# Minibinder substitutions against a Paenibacillus UPF0158 family protein

Target sequence: MTERQWDELVATPAFRMDEMSYFLNVETGEIAMLPDDDPREEDEELRLEIAEELYGVYYRVPHLDLDERYNQMCQFTLTVPSGKLRTKLERALSAEHKVLRKFKNALAEDKAELERYHAVVEEANRERVRGWLESIGVRAVVVR

Starting binder, 71 residues: QLKTIRFNSKNTMKALVDYADRRLKKYGPDSDEARELFDRLKKAEKANDTERFRKVFRKLMDLFDIIQEDQ

Structure prediction before any mutation:
């Protein structure tokens, strides 16, 4: 697996996972996941291990909260040429209810723009993870 | 000096399947679409098909986000 494939695999879920925190174990290269709010008995041992080893062995993988994800949708919409699609996206982002559904439904009407949206978001997320890995002094090499 | 770590895509995919299963049980227990996507996700994980896994995972997470918003 290439470095790009790892970046795409790890970064995409990390920036979209509400209610879960990801922790990179820098000794093993494994990713542990822990619920933010809903402690389960099977998660207790892992939670204690991570708490004991935080900032030495375990590092929290950055994620995109809901406000940041909304801002990504807004920034993408500004790059859409004036027209019917951009108007629909703007209306979705201004809606009082079902913003995500309306945005995704409108975007799905234009396959090329949908694919461009995914590519823009994935690249932004990849760069965020890469910068974070550099900040904690880690170089990632993917092994099959 | 930079630490060099080795990622294992199979272990990562296993962890993401566990996460998707947790979301399925919480937000999508009655969604046929979510169950179908989850089954496709597990098949991609077992096949070690990281490209298909990523695409299916994105679709499933989008569906969960919409379901959660509607609740």
């Amino acid at each position: 697996m290439t470095e790009r494939q790892w970046d795409e695999l790890v970064a995409t879920p990390a920036f979209r996972m509400d209610e879960m925190s990801y922790f990179l174990n820098v000794e093993t290269g494994e990713i542990a996941m822990l619920p933010d709010d809903d402690p389960r008995e099977e998660d207790e041992e892992l939670r204690l291990e991570i708490a004991e080893e935080l900032y030495g062995v375990y590092y929290r993988v950055p994620h995109l909260d809901l406000d940041e994800r909304y801002n990504q949708m807004c920034q993408f919409t500004l790059t859409v040429p004036s027209g019917k699609l951009r108007t629909k996206l703007e209306r979705a982002l201004s809606a009082e209810h079902k913003v995500l559904r309306k945005f995704k439904n409108a975007l799905a009407e234009d396959k090329a723009e949908l694919e461009r949206y995914h590519a823009v978001v994935e690249e932004a997320n990849r760069e965020r993870v890469r910068g974070w890995l550099e900040s904690i002094g880690v170089r990632a090499v993917v092994v099959r | 000096q930079l630490k060099t770590i080795r990622f294992n895509s199979k272990n990562t995919m296993k962890a993401l399947v566990d996460y998707a299963d947790r979301r399925l049980k919480k937000y999508g227990p009655d969604s046929d679409e979510a169950r179908e996507l989850f089954d496709r996700l597990k098949k991609a994980e077992k096949a070690n098909d990281t490209e298909r896994f990523r695409k299916v995972f994105r679709k499933l997470m989008d569906l969960f986000d919409i379901i959660q918003e509607d609740q």

The site spans the target's sheet and neighboring helices and loops. The binder's strand 1 pairs with target residues Gly137 to Val143. Its helix 1 lies against target Met20, Tyr22 and Met33, while helix 3 reaches charged target residues including Glu8, Arg101 and Glu122.

All structures and effects described here are computed, and none is measured. Each mutant is compared with its parent, the best design up to that point. Substitutions always refer to the binder.

## 1. Y27H

Binder Tyr27, in helix 1, rests against target Glu19 and hydrogen-bonds to it. Carrying Y27H, the binder is predicted to hold the target about as well as the parent, which stays. Histidine only grazes Glu19, so that hydrogen bond seems dispensable.

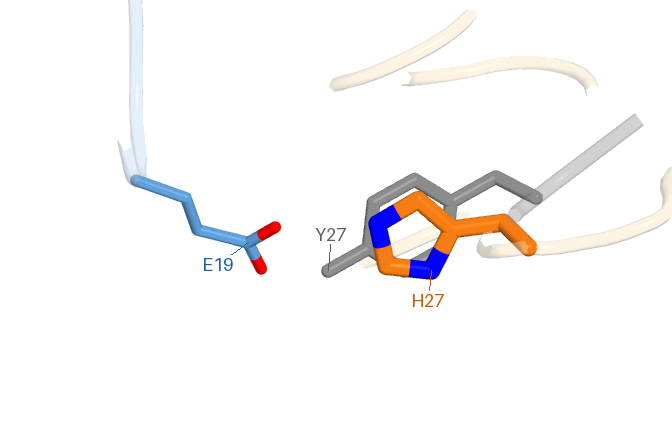
Y27H beside target Glu19, with the old side chain gray, the new one orange and target residues blue. These views use one predicted model apiece and draw its polar contacts as dashes; the text counts only contacts that most of the models share.

## 2. Y19L + R22L

In helix 1, binder Tyr19 touches target Met17, Met20 and Met33 and hydrogen-bonds to the Asp18 backbone. Binder Arg22 forms a salt bridge with target Asp43 but sits near the like-charged Arg40. One would expect this mutant to bind more weakly than the parent, and it is dropped. Leu19 meets target Tyr22 and Met33, and Leu22 meets Met20 and Met33. These nonpolar contacts may not repay the lost polar bonds.

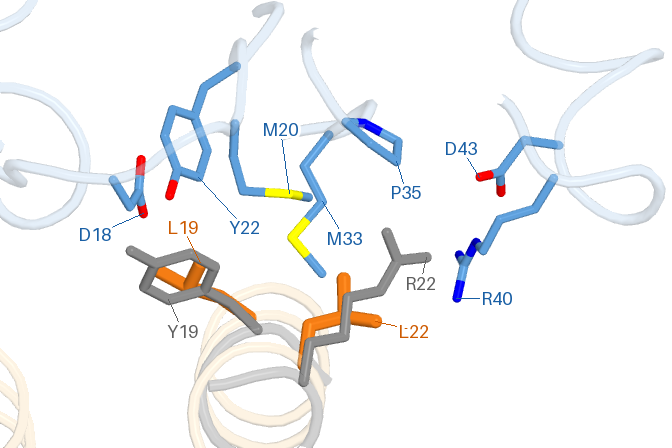
Y19L + R22L near target Met20, Tyr22, Met33 and Asp43.

## 3. F7I

Binder Phe7, on strand 1, sits among target Trp6, Leu24, Gly29, Ile31 and Ala140. The predicted effect of F7I on binding is favorable, and this mutant becomes the parent. Isoleucine keeps the strand pairing and contacts target Gly29, Ala140 and Val142, while binder Asn11 and Ala15 gain contact with target Ile31. A smaller side chain may let helix 1 settle closer.

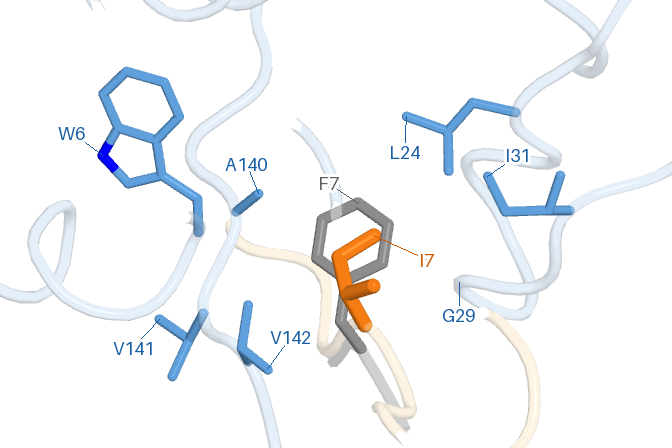
F7I among target Trp6, Gly29, Ile31, Ala140 and Val142.

## 4. M61W + I66A

In helix 3, binder Met61 skims target Arg16, and binder Ile66 leans on target Arg101. Predicted affinity is greatly diminished versus the parent, which is kept. Tryptophan presses against target Phe15 and Arg16, alanine nearly loses Arg101, and binder Ala15 leaves target Tyr22. Crowding at 61, lost packing at 66, or both could be responsible.

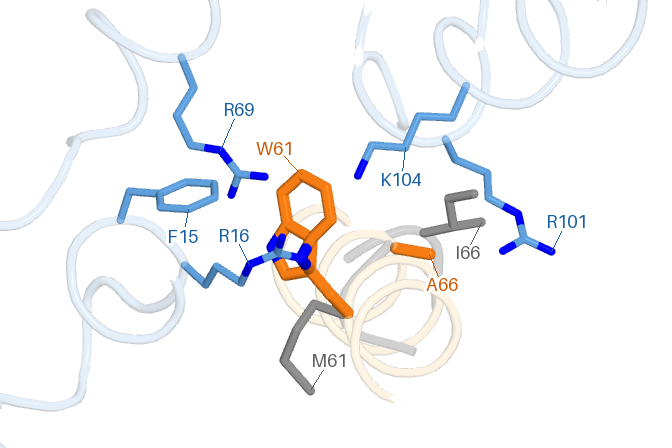
M61W + I66A with target Phe15, Arg16 and Arg101.

## 5. E69W

Binder Glu69, in helix 3, hydrogen-bonds to the backbone of target Val99, Leu100 and Arg101. Modelled affinity after E69W is reduced, so the parent stands. Tryptophan touches target Leu66 and Leu100 but loses those bonds. A carboxylate suits the exposed backbone amides at the start of a helix, which probably explains the cost.

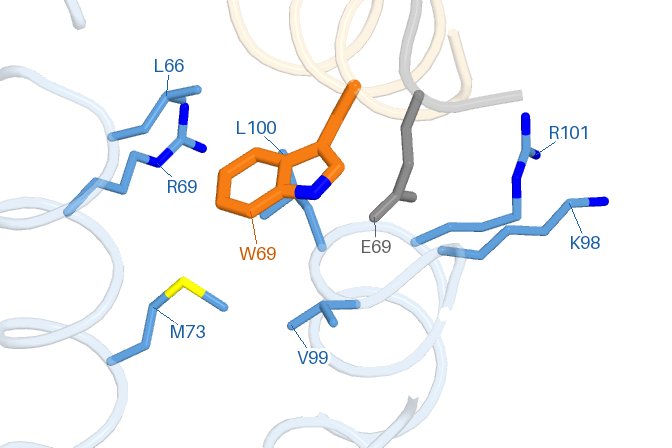
E69W near target Leu66, Val99, Leu100 and Arg101.

## 6. L2I + D70E

Binder Leu2, just before strand 1, touches target Gly137, Val138 and Arg139. Binder Asp70, in helix 3, forms a salt bridge with target Arg101. Introduced together, the substitutions are predicted to be neutral for binding and are not kept. Isoleucine loses Val138, while glutamate retains the bridge and reaches target Lys98. Both preserve the original chemistry, which likely explains the tolerance.

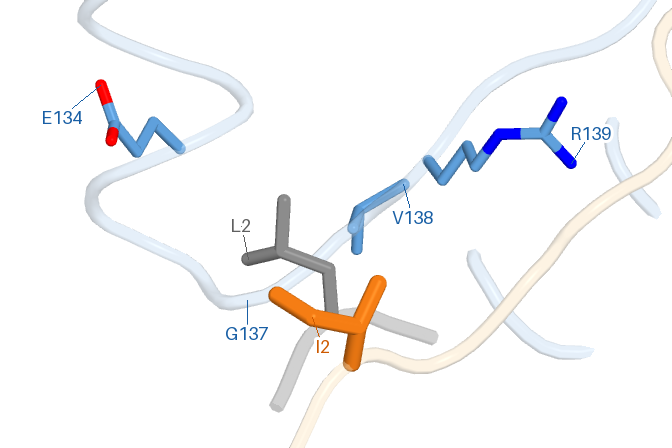
The L2I substitution beside target Gly137, Val138 and Arg139.

## 7. Y19A + R22Y

In this parent, binder Tyr19 touches target Arg16, Met17 and Met20 and hydrogen-bonds to the Arg16 and Asp18 backbone. Binder Arg22 lies on target Met20 and Met33, near Arg40. Carrying both substitutions, the binder forms a stronger predicted interaction and becomes the new parent.

Ala19 nestles against target Met20, Tyr22 and Met33. The binder's new Tyr22 covers target Met20, Pro35 and Arg40 and hydrogen-bonds to the Asp37 backbone. The leucine pair also removed the like charge, so shape probably matters, with a small residue beside a broad ring fitting better. Neither substitution can be credited alone.

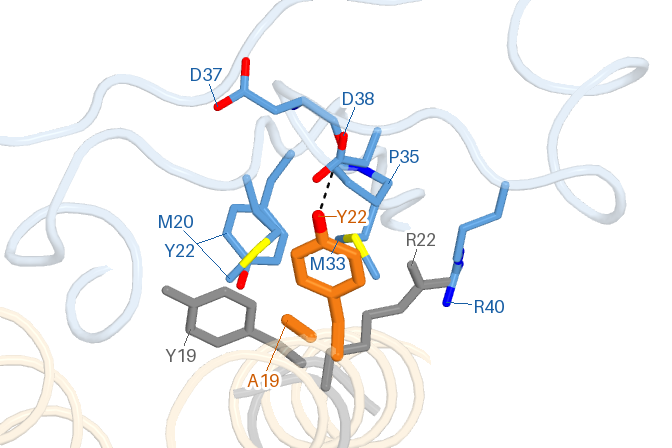
Y19A + R22Y against target Met20, Tyr22, Met33, Pro35 and Arg40.

## 8. R6V

Binder Arg6, on strand 1, lies against target Val143. One would expect R6V to bind about as tightly as the parent, which remains. Valine keeps that contact, suggesting that the positive charge adds little.

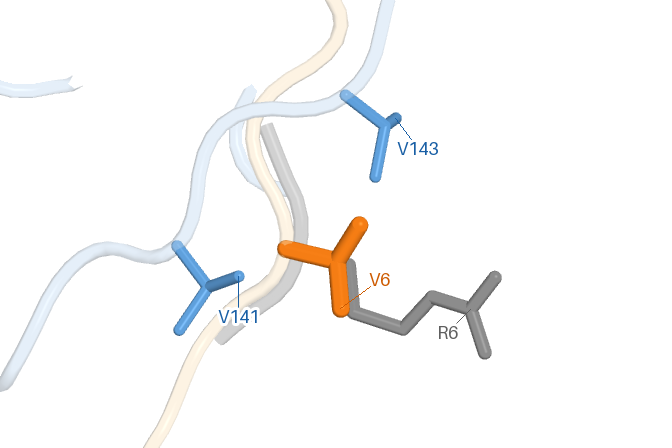
R6V alongside target Val141 and Val143.

## 9. Q1H

Binder Gln1, at the chain's tip, only brushes target Gly137. Q1H has essentially no computed effect on binding and is set aside. Histidine is equally detached, as fits a position at the margin of the site.

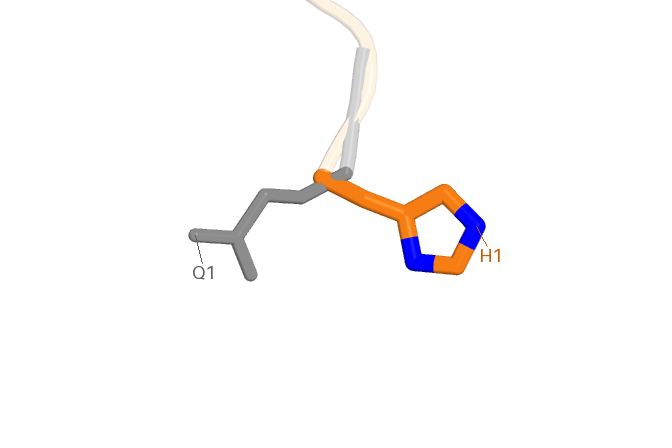
Q1H, with no target residue near enough to draw.

## 10. I7L

Binder Ile7 touches target Trp6, Gly29 and Ala140. With I7L, predicted affinity is retained, and the parent is unchanged. Leucine keeps the same contacts and strand pairing. Given the earlier result against phenylalanine, size seems to matter more here than branching.

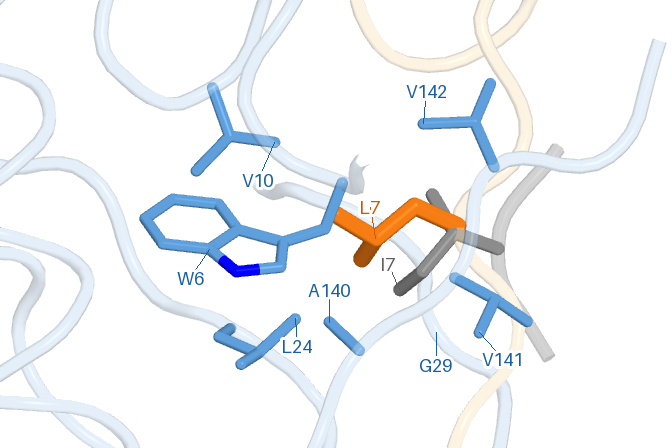
I7L among target Trp6, Gly29 and Ala140.

## 11. F57S

Binder Phe57, in helix 3, has only slight contact with target Pro13. Expected affinity after F57S is about the same, so phenylalanine stays. Serine grazes target Thr12 and Pro13. Despite its bulk, the ring apparently contributes little in this parent.

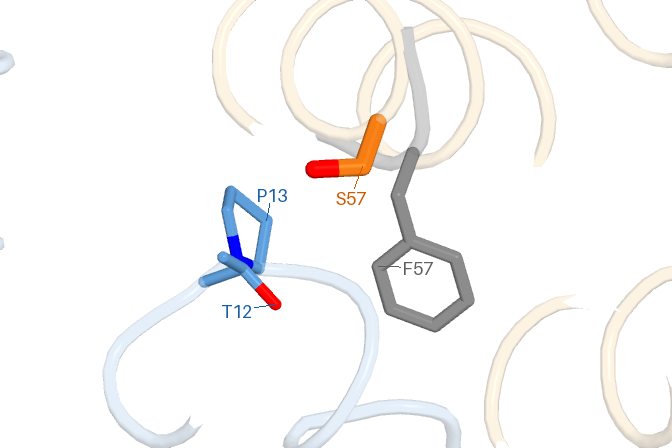
F57S near target Thr12 and Pro13.

## 12. I5A + Q68K

Binder Ile5, on strand 1, fills a hydrophobic patch of target Leu24, Val26, Val138 and Ala140. Binder Gln68, in helix 3, hydrogen-bonds to target Glu19. The pair is a predicted setback for binding and is discarded. Alanine keeps the strand pairing but, of the patch, touches only Val26. Lysine forms salt bridges with target Asp18 and Glu19. Lost hydrophobic burial is the likelier cause, though neither substitution is tested alone.

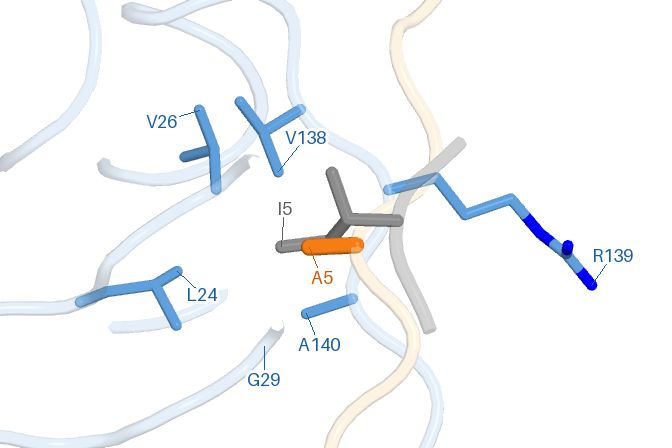
The I5A substitution near target Leu24, Val26, Val138 and Ala140.

## 13. K3R + K26R

Binder Lys3, on strand 1, pairs through its backbone with target Gly137 and Arg139. Binder Lys26, in helix 1, forms a salt bridge with target Asp38. Carrying both arginines, the binder roughly matches the parent in predicted strength and does not replace it. Arg3 keeps the pairing and adds contact with target Val26, while Arg26 switches to target Glu19. Trading one acidic partner for another plausibly changes little.

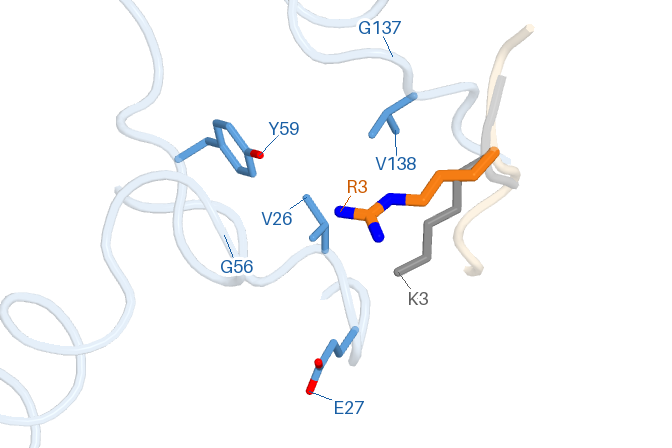
The K3R substitution near target Val26 and Gly137.

## 14. A19R

Binder Ala19 sits against target Met20, Tyr22 and Met33. One would expect A19R to bind more weakly, and alanine is kept. Arginine gains a salt bridge with target Asp18 and a hydrogen bond to target Tyr22, but loses Met20. Fitting a long, charged side chain into this largely nonpolar spot may cost more than those bonds return.

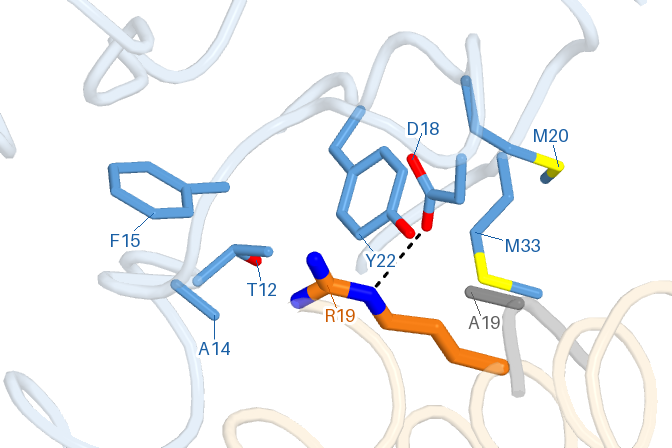
A19R among target Asp18, Met20, Tyr22 and Met33.

## 15. M61Q

In this parent, binder Met61 has no consistent contact with the target. The computed effect of M61Q on binding is favorable, and it is carried forward. Glutamine touches target Thr12, and elsewhere binder Thr12 shifts from target Leu9 to Trp6. A modest polar side chain may suit this spot, but the contacts do not fully explain the gain.

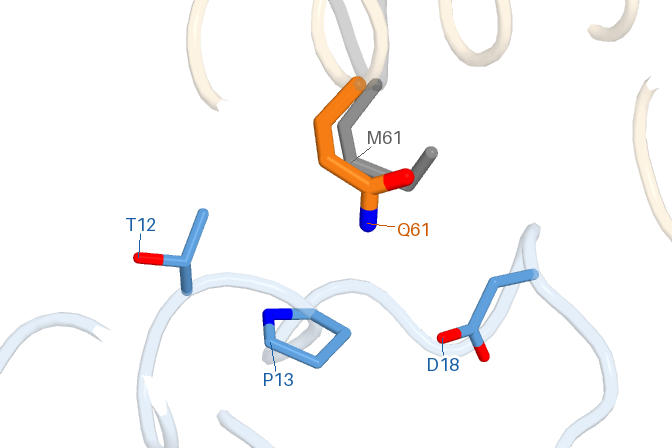
M61Q near target Thr12, Pro13 and Asp18.

## 16. K10P + D70E

Binder Lys10, early in helix 1, makes no lasting target contact, while binder Asp70 pairs with target Arg101. Predicted affinity is diminished, and the parent is kept. Proline also stays clear of the target, and glutamate again keeps the bridge and reaches target Lys98. Nearby, binder Ser9 loses target Met1, and binder Thr12 loses target Trp6. Since D70E was tolerated alongside L2I, a backbone disturbance from proline is the likelier, though unproven, cause.

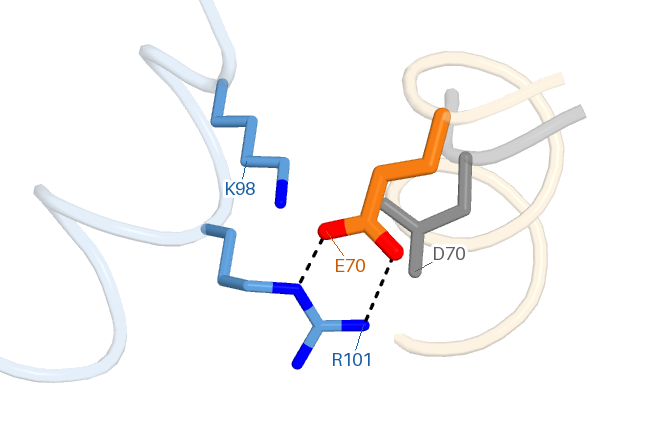
The D70E substitution beside target Lys98 and Arg101.

## The best design

The best design carries F7I + Y19A + R22Y + M61Q. It is predicted to bind far better than the starting binder, and its interface is modelled with confidence.

Final sequence: QLKTIRINSKNTMKALVDAADYRLKKYGPDSDEARELFDRLKKAEKANDTERFRKVFRKLQDLFDIIQEDQ

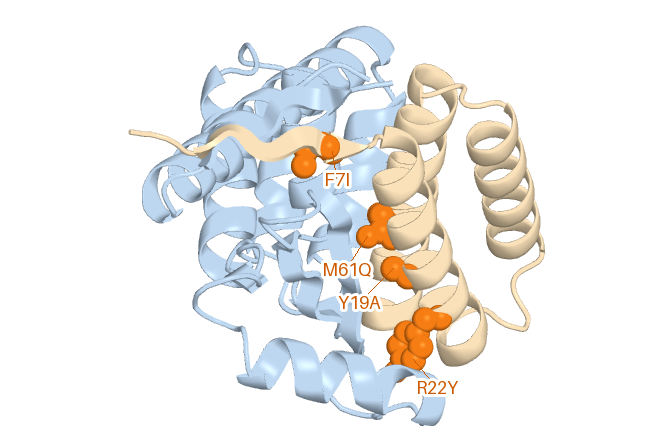
The final complex, with the target pale blue, the binder pale orange and side chains that differ from the start as orange spheres.

## What the target wants

The predictions favor a binder strand paired with target Gly137 to Val143, with a substantial hydrophobic side chain at binder position 5 and isoleucine or leucine at 7. In helix 1, they favor alanine at 19, against target Met20, Tyr22 and Met33, together with tyrosine at 22, over target Pro35 and Arg40. In helix 3, they favor glutamine at 61 and glutamate at 69, where it bonds to the backbone of target Val99 to Arg101. Binder positions 1, 6, 27 and 57 tolerate the substitutions tried.

The predictions disfavor arginine at 19, tryptophan at 69 and paired leucines at 19 and 22. Tryptophan at 61, alanine at 5 or 66, and proline at 10 also call for caution, though each appears only in a double mutant. New salt bridges do not by themselves ensure better predicted binding, and side-chain fit appears to count for more.